Client: A phenylalanine in a loop, with acidic residues nearby, marks the site on my target, an anti-sigma factor antagonist from Nocardioides.

The target sequence is: MSVDAEQGSASEPQFAVTVDDRGDVAVVQMSGELDVYTAPALRETLTEQISGSANRVVVDLTGLSFMDSTGLGVLLGTRKAAVAVSKSLAVVSVEGPVMRLISITGLEHVLQVFATVDEAVKPD

My starting minibinder is: GDEEHAERRLKQLLPLERVMRPAAFKARAKKKGGPLTPAEKREVYNSLFPKIFELLRLFAKYKNVDASQFAALSARARELGEEVGRLN

A model of the two together, with the target as the first chain:
Amino acid sequence: MSVDAEQGSASEPQFAVTVDDRGDVAVVQMSGELDVYTAPALRETLTEQISGSANRVVVDLTGLSFMDSTGLGVLLGTRKAAVAVSKSLAVVSVEGPVMRLISITGLEHVLQVFATVDEAVKPD
Amino acid sequence: GDEEHAERRLKQLLPLERVMRPAAFKARAKKKGGPLTPAEKREVYNSLFPKIFELLRLFAKYKNVDASQFAALSARARELGEEVGRLN
């Protein structure tokens, strides 16, 4: 059940997105399930970060219990938007169903995928 | 390149997954005799991966998928989803 409907994100087990603003890098972390119903909230947050001051956006998927191909669409679209404004997108994902989905579509050859946030926040 | 290839595969998969996943959830819920928990939905979805591979291989058979071929692939996606839902 949502804790505060006016702020959008629902509480556990519901989808939630938080941003750790580190200046040049924005780390977007999430929990819960990323699907057709929650993808719009993530897309909005990522769009805000791409339009903001950070030159690198790190999307940390490790808190997700579930992700489907709608979530992959958001990641790819965000990467394209970032590249269009000379910014970069990195993804944090560990072994498991989410990484398997990334791999099955070949997106690991397109997305910068790291095992940890510490690795992902480093440029280049 | 790799980005265009991945984009094409994702565009092919998205609408078919939207047929396959509900078919699997519905079939599993019917077998269970009640609604699925979030953990059960994740388990069923993860069991779709071999079938997702099958669908992607069928797309590779067609260089350009027309409406008739897409309808056939959609019917196959529903069948595969139902099969997964009926399994443990």

Consultant: Every structure and outcome here is computed, drawn from a prediction of the interface rather than a measurement. Residues are the binder's unless I call them the target's.

Client: Would ordering E to D at position 3 and L to Y at position 14 give me a better binder?

Consultant: No, a far worse one is predicted. In the first helix, E3 forms a salt bridge with target R79 and L14 rests against target S69. The variant has no reliable placement, so neither substitution can be singled out.

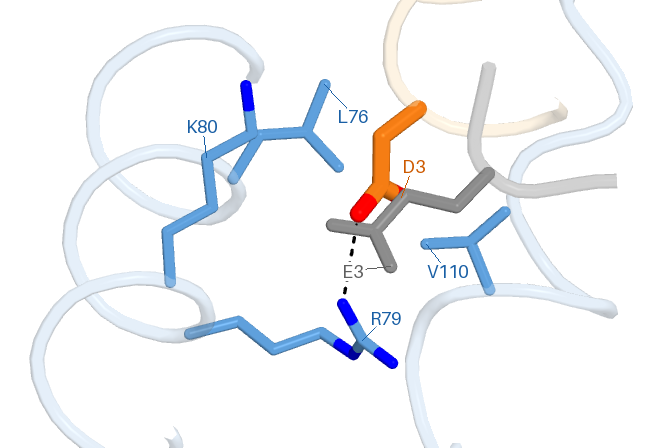
E to D at position 3 near target R79 and V110, with the old side chain gray, the new orange and target residues blue. Here and below, any dashes link polar atoms that lie close in one sampled model; the text counts only contacts that most of the models share.

Client: Does binding survive P to K at position 22, F to L at 53 and K to R at 61 intact?

Consultant: Yes, and predicted binding improves greatly, making this the parent sequence for the next step. The binder shifts, and position 53, in the second helix, moves from target I104 to F66. Positions 22 and 61 make no consistent contact. The smaller leucine may let the helices settle differently, though its effect is not isolated.

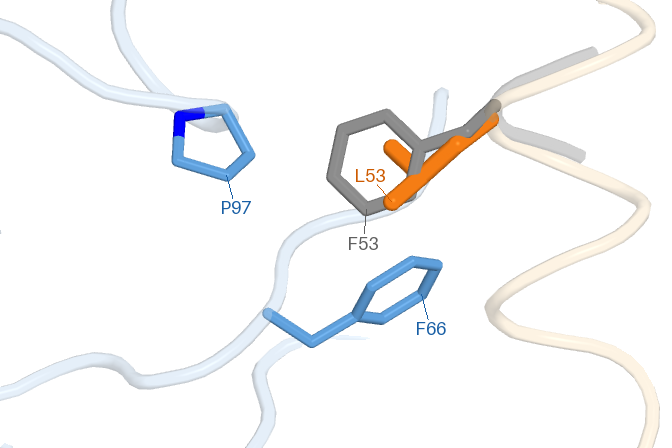
F to L at position 53 near target F66 and P97, with the old binder overlaid on the new pose.

Client: Do E to I at position 7, R to H at 42, F to Y at 49 and A to L at 60 tend to improve or spoil binding?

Consultant: They spoil it badly in the prediction. Position 7 loses its salt bridge to target K80, and position 42 those to target E33 and D35. A new hydrogen bond from Y49 to target D35 apparently cannot compensate.

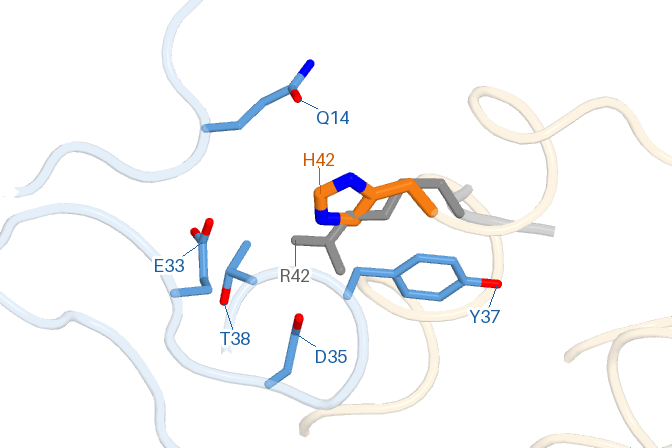
R to H at position 42 near target E33, D35 and Y37.

Client: Is binding preserved, improved or reduced following D to P at position 2 and L to H at 56?

Consultant: Improved, in the model, and this becomes the parent sequence. P2 only grazes target H109, which D2 lay against, while H56 keeps target L101 and adds I104. Wider coverage of that hydrophobic patch may help, as may proline near the helix start.

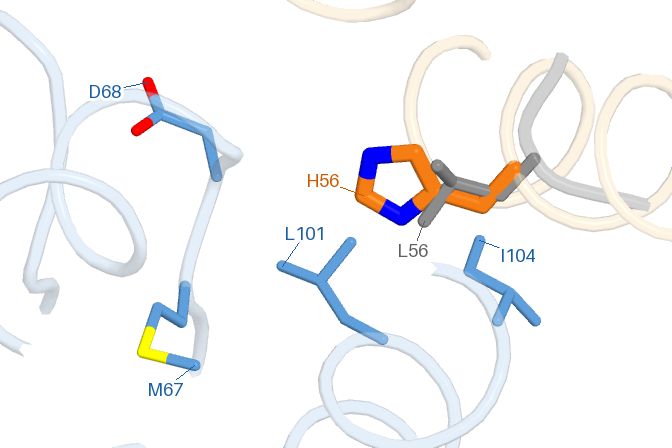
L to H at position 56 near target L101 and I104.

Client: Would E to R at position 7, L to I at 10 and E to L at 17 give me a better binder?

Consultant: No, a much worse one is expected, with no dependable pose. In the parent sequence, E7 pairs with target K80, L10 meets target L72, and E17 hydrogen-bonds to target S69. Arginine could repel that lysine, and leucine's side chain cannot form those hydrogen bonds.

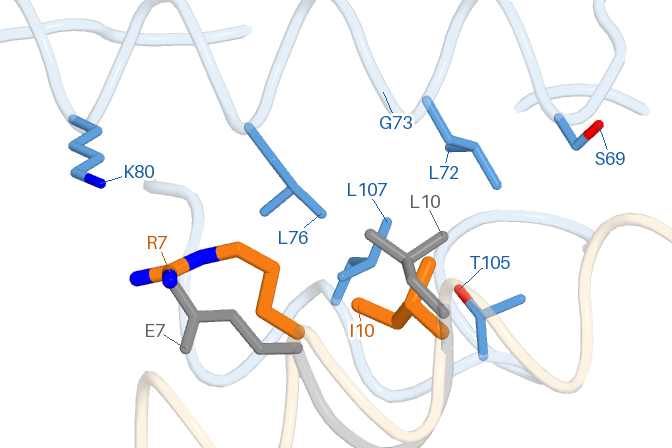
L to I at position 10 and E to R at 7 near target L72 and K80.

Client: Does binding survive P to I at position 2, E to M at 3, E to I at 17 and F to W at 49?

Consultant: No, predicted binding weakens sharply, and the placement is uncertain. The glutamates that engage target R79 and S69 are gone, and tryptophan might crowd target E33 and F66, where F49 sits.

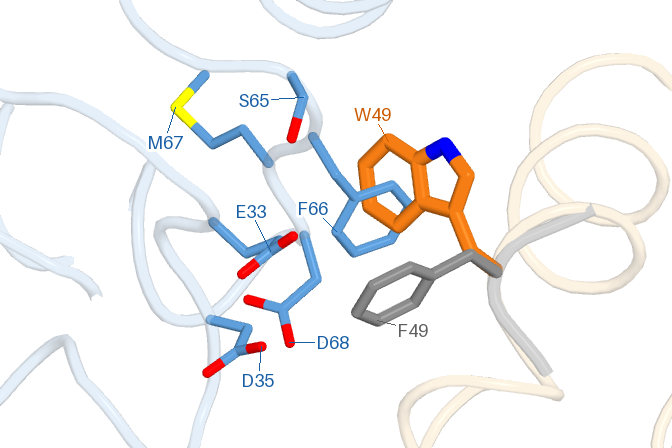
F to W at position 49 near target E33 and F66, with the variant overlaid on the earlier pose.

Client: Do E to W at position 3 and F to Y at 49 improve or spoil binding?

Consultant: They seem to do neither in the model, so the parent sequence stays. W3 trades the salt bridge for packing across target L76, R79, K80 and V110, possibly an even exchange. Y49 keeps phenylalanine's contacts and adds a hydrogen bond to target D35.

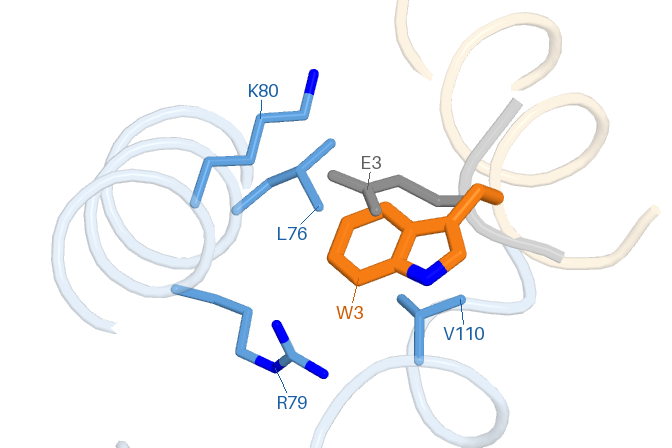
E to W at position 3 near target L76, R79, K80 and V110.

Client: Is binding preserved, improved or reduced following A to K at position 6, E to Q at 17 and I to F at 52?

Consultant: Greatly reduced, by prediction, with no trustworthy pose. A6 fits against target L107 and I52 against target F66, so larger residues may crowd them. Glutamine may also fail to reproduce E17's bonds to target S69.

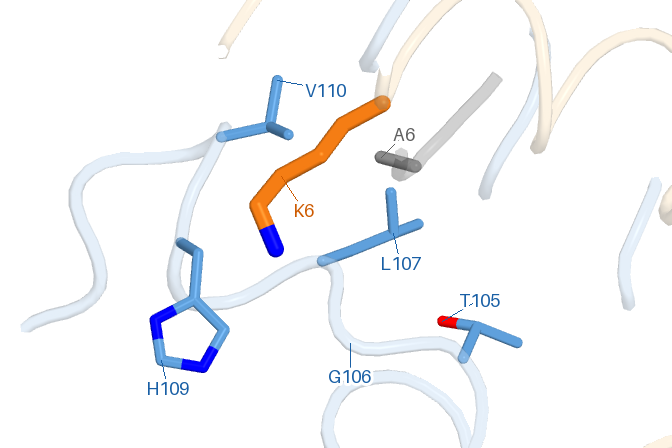
A to K at position 6 near target L107 and V110.

Client: Would ordering A to L at position 6, L to I at 13, L to V at 53 and F to W at 59 get me a better binder?

Consultant: No, an equivalent one is predicted, and it is not carried forward. L6 reaches beyond target L107 to L76 and V110, but position 53 leaves target F66 and R9 loses its hydrogen bond to the target's I104 backbone. Gains and losses may cancel.

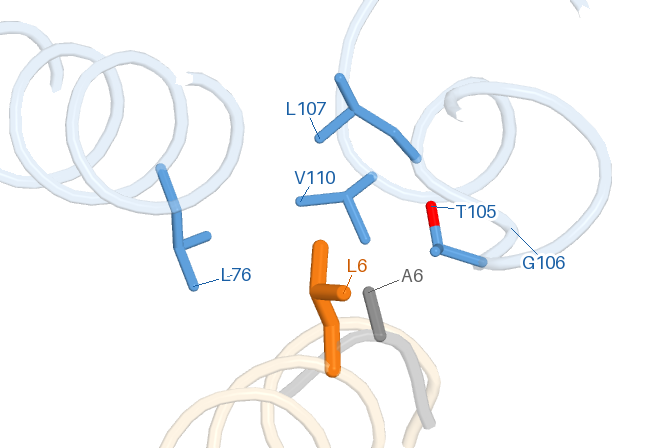
A to L at position 6 near target L76, L107 and V110.

Client: Does binding withstand H to N at position 5, E to P at 17, R to Y at 42 and I to T at 52?

Consultant: No, modelled binding falls steeply. Position 17 loses its hydrogen bonds to target S69, position 42 its salt bridge to target D35, and Y45 its hydrogen bond to target D68. Proline may also distort the first helix.

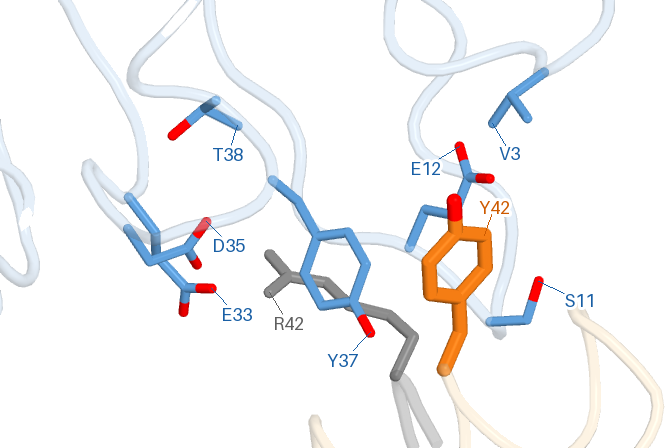
R to Y at position 42 near target E12, D35 and Y37.

Client: Do E to Y at position 7, R to K at 9, F to M at 25 and L to M at 53 help or spoil binding?

Consultant: Neither, as computed, and the parent sequence stands. Y7 lies on target L76 instead of pairing with target K80. K9 loses the bond to the target's I104 backbone, while M53 keeps target F66 and adds P97. New packing may offset the polar losses.

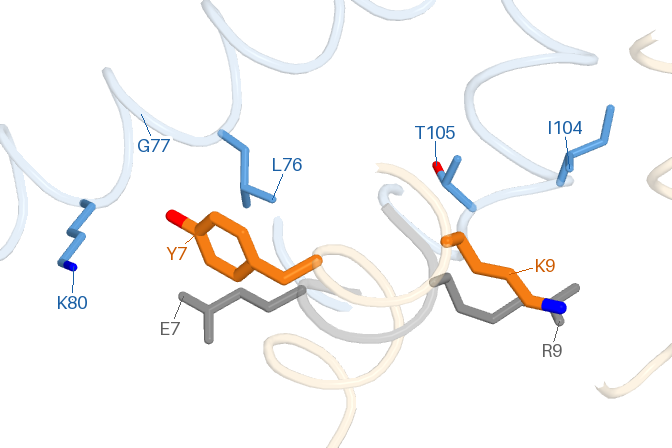
E to Y at position 7 and R to K at 9 near target L76, K80 and T105.

Client: Is binding preserved, improved or reduced after F to H at position 25 and F to L at 49?

Consultant: Preserved, in the prediction, leaving the parent sequence unchanged. Position 25 still only brushes target Y37. L49 meets target E33 and F66 as phenylalanine does, suggesting that the ring is dispensable.

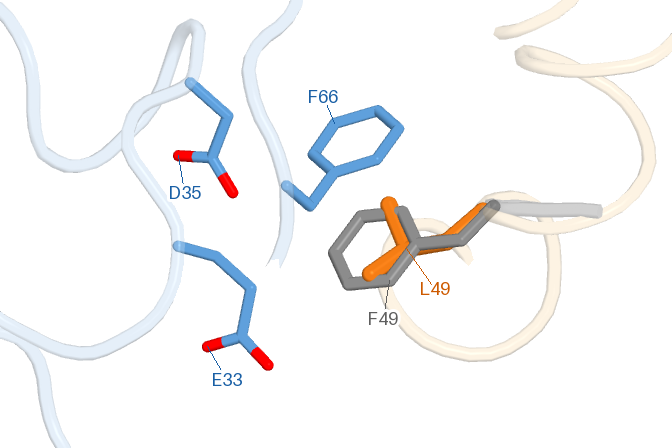
F to L at position 49 near target E33, D35 and F66.

Client: Would E to D at position 3, L to F at 10, E to K at 17 and R to K at 21 make a better binder?

Consultant: No, a far poorer one is predicted, without a credible placement. Aspartate may fall short of target R79, phenylalanine may overfill the space by target L72, and lysine cannot accept hydrogen bonds from target S69.

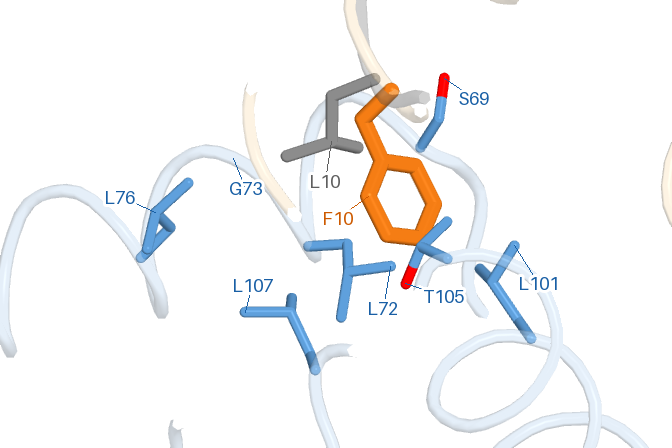
L to F at position 10 near target S69 and L72, with the variant overlaid on the earlier pose.

Client: Does binding survive L to A at position 13 and R to Q at 42 intact?

Consultant: No, it weakens severely in the model, and the binder sits differently. A13 lets go of target S69, while position 42 leaves target D35 and Y37 for F66, M67, P97 and V98. Losing the positive charge may remove a restraint on orientation.

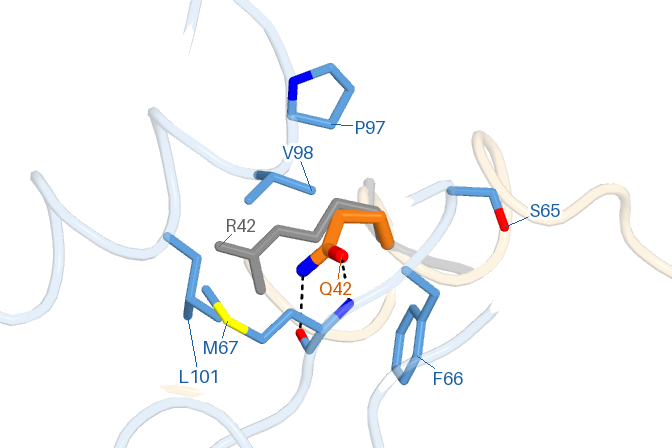
R to Q at position 42 near target F66, M67 and P97, with the old binder overlaid on the new pose.

Client: Do A to F at position 6, L to Q at 10, Y to F at 45 and A to L at 60 tend to improve or spoil binding?

Consultant: They are expected to spoil it badly. The pose shifts, and although F6 packs more widely than alanine, Q10 loses target L72 and L60 scarcely reaches target I104. F45 lacks the hydroxyl that bonds to target D68. Any of these could contribute.

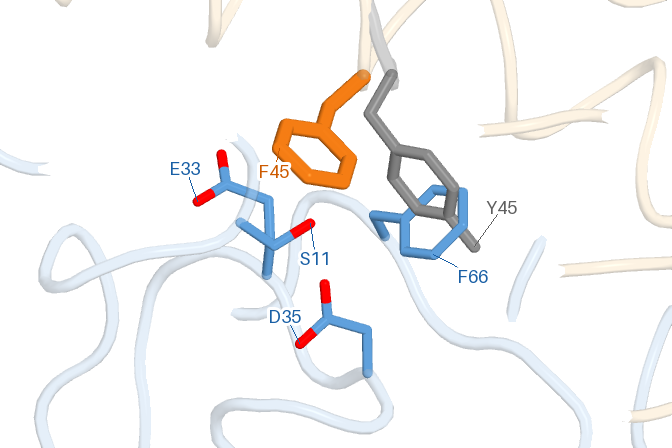
Y to F at position 45 near target E33, D35 and F66, with the old binder overlaid on the new pose.

Client: Is binding preserved, improved or reduced following P to A at position 15, L to M at 48, F to K at 49 and L to R at 87?

Consultant: Improved, by prediction, and these substitutions are kept. K49 retains the packing on target F66 and adds salt bridges to target E33 and D35. A hydrocarbon stem with a positive tip plausibly suits this mixed patch. The other substitutions make no stable contact, but could act through the fold.

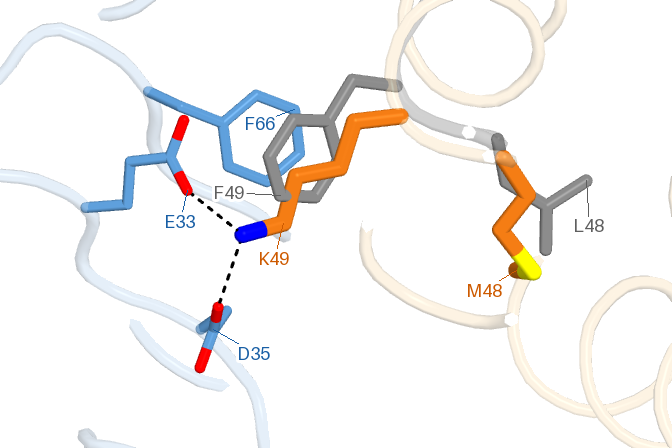
F to K at position 49 and L to M at 48 near target E33, D35 and F66.

Client: Which design comes out best?

Consultant: The one carrying P2, A15, K22, M48, K49, L53, H56, R61 and R87, predicted to bind far better than the start: GPEEHAERRLKQLLALERVMRKAAFKARAKKKGGPLTPAEKREVYNSMKPKILELHRLFARYKNVDASQFAALSARARELGEEVGRRN

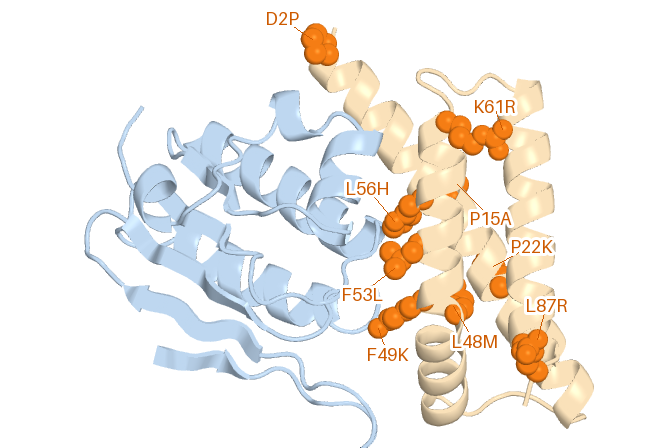
The final complex, with the target pale blue, the binder pale orange and side chains that differ from the start as orange spheres.

Client: What does this target want from a binder?

Consultant: On the first helix, the predictions favor leucine at position 10 against target L72 and L107, and glutamate at 17 hydrogen-bonding to target S69, despite the like charge of target D68 nearby. E3 and E7 pair with target R79 and K80, though aromatic replacements appear tolerable.

On the second helix, they favor R42 against target Y37, Y45 bonding to target D68, and lysine at 49 between the target's E33, D35 and F66. Aliphatic I52 and L53 cover that phenylalanine, while H56 and small A60 meet target I104.

They argue against replacing L10, E17 or R42. Every step that does so fares far worse, although always alongside other substitutions, so the importance of each remains an inference.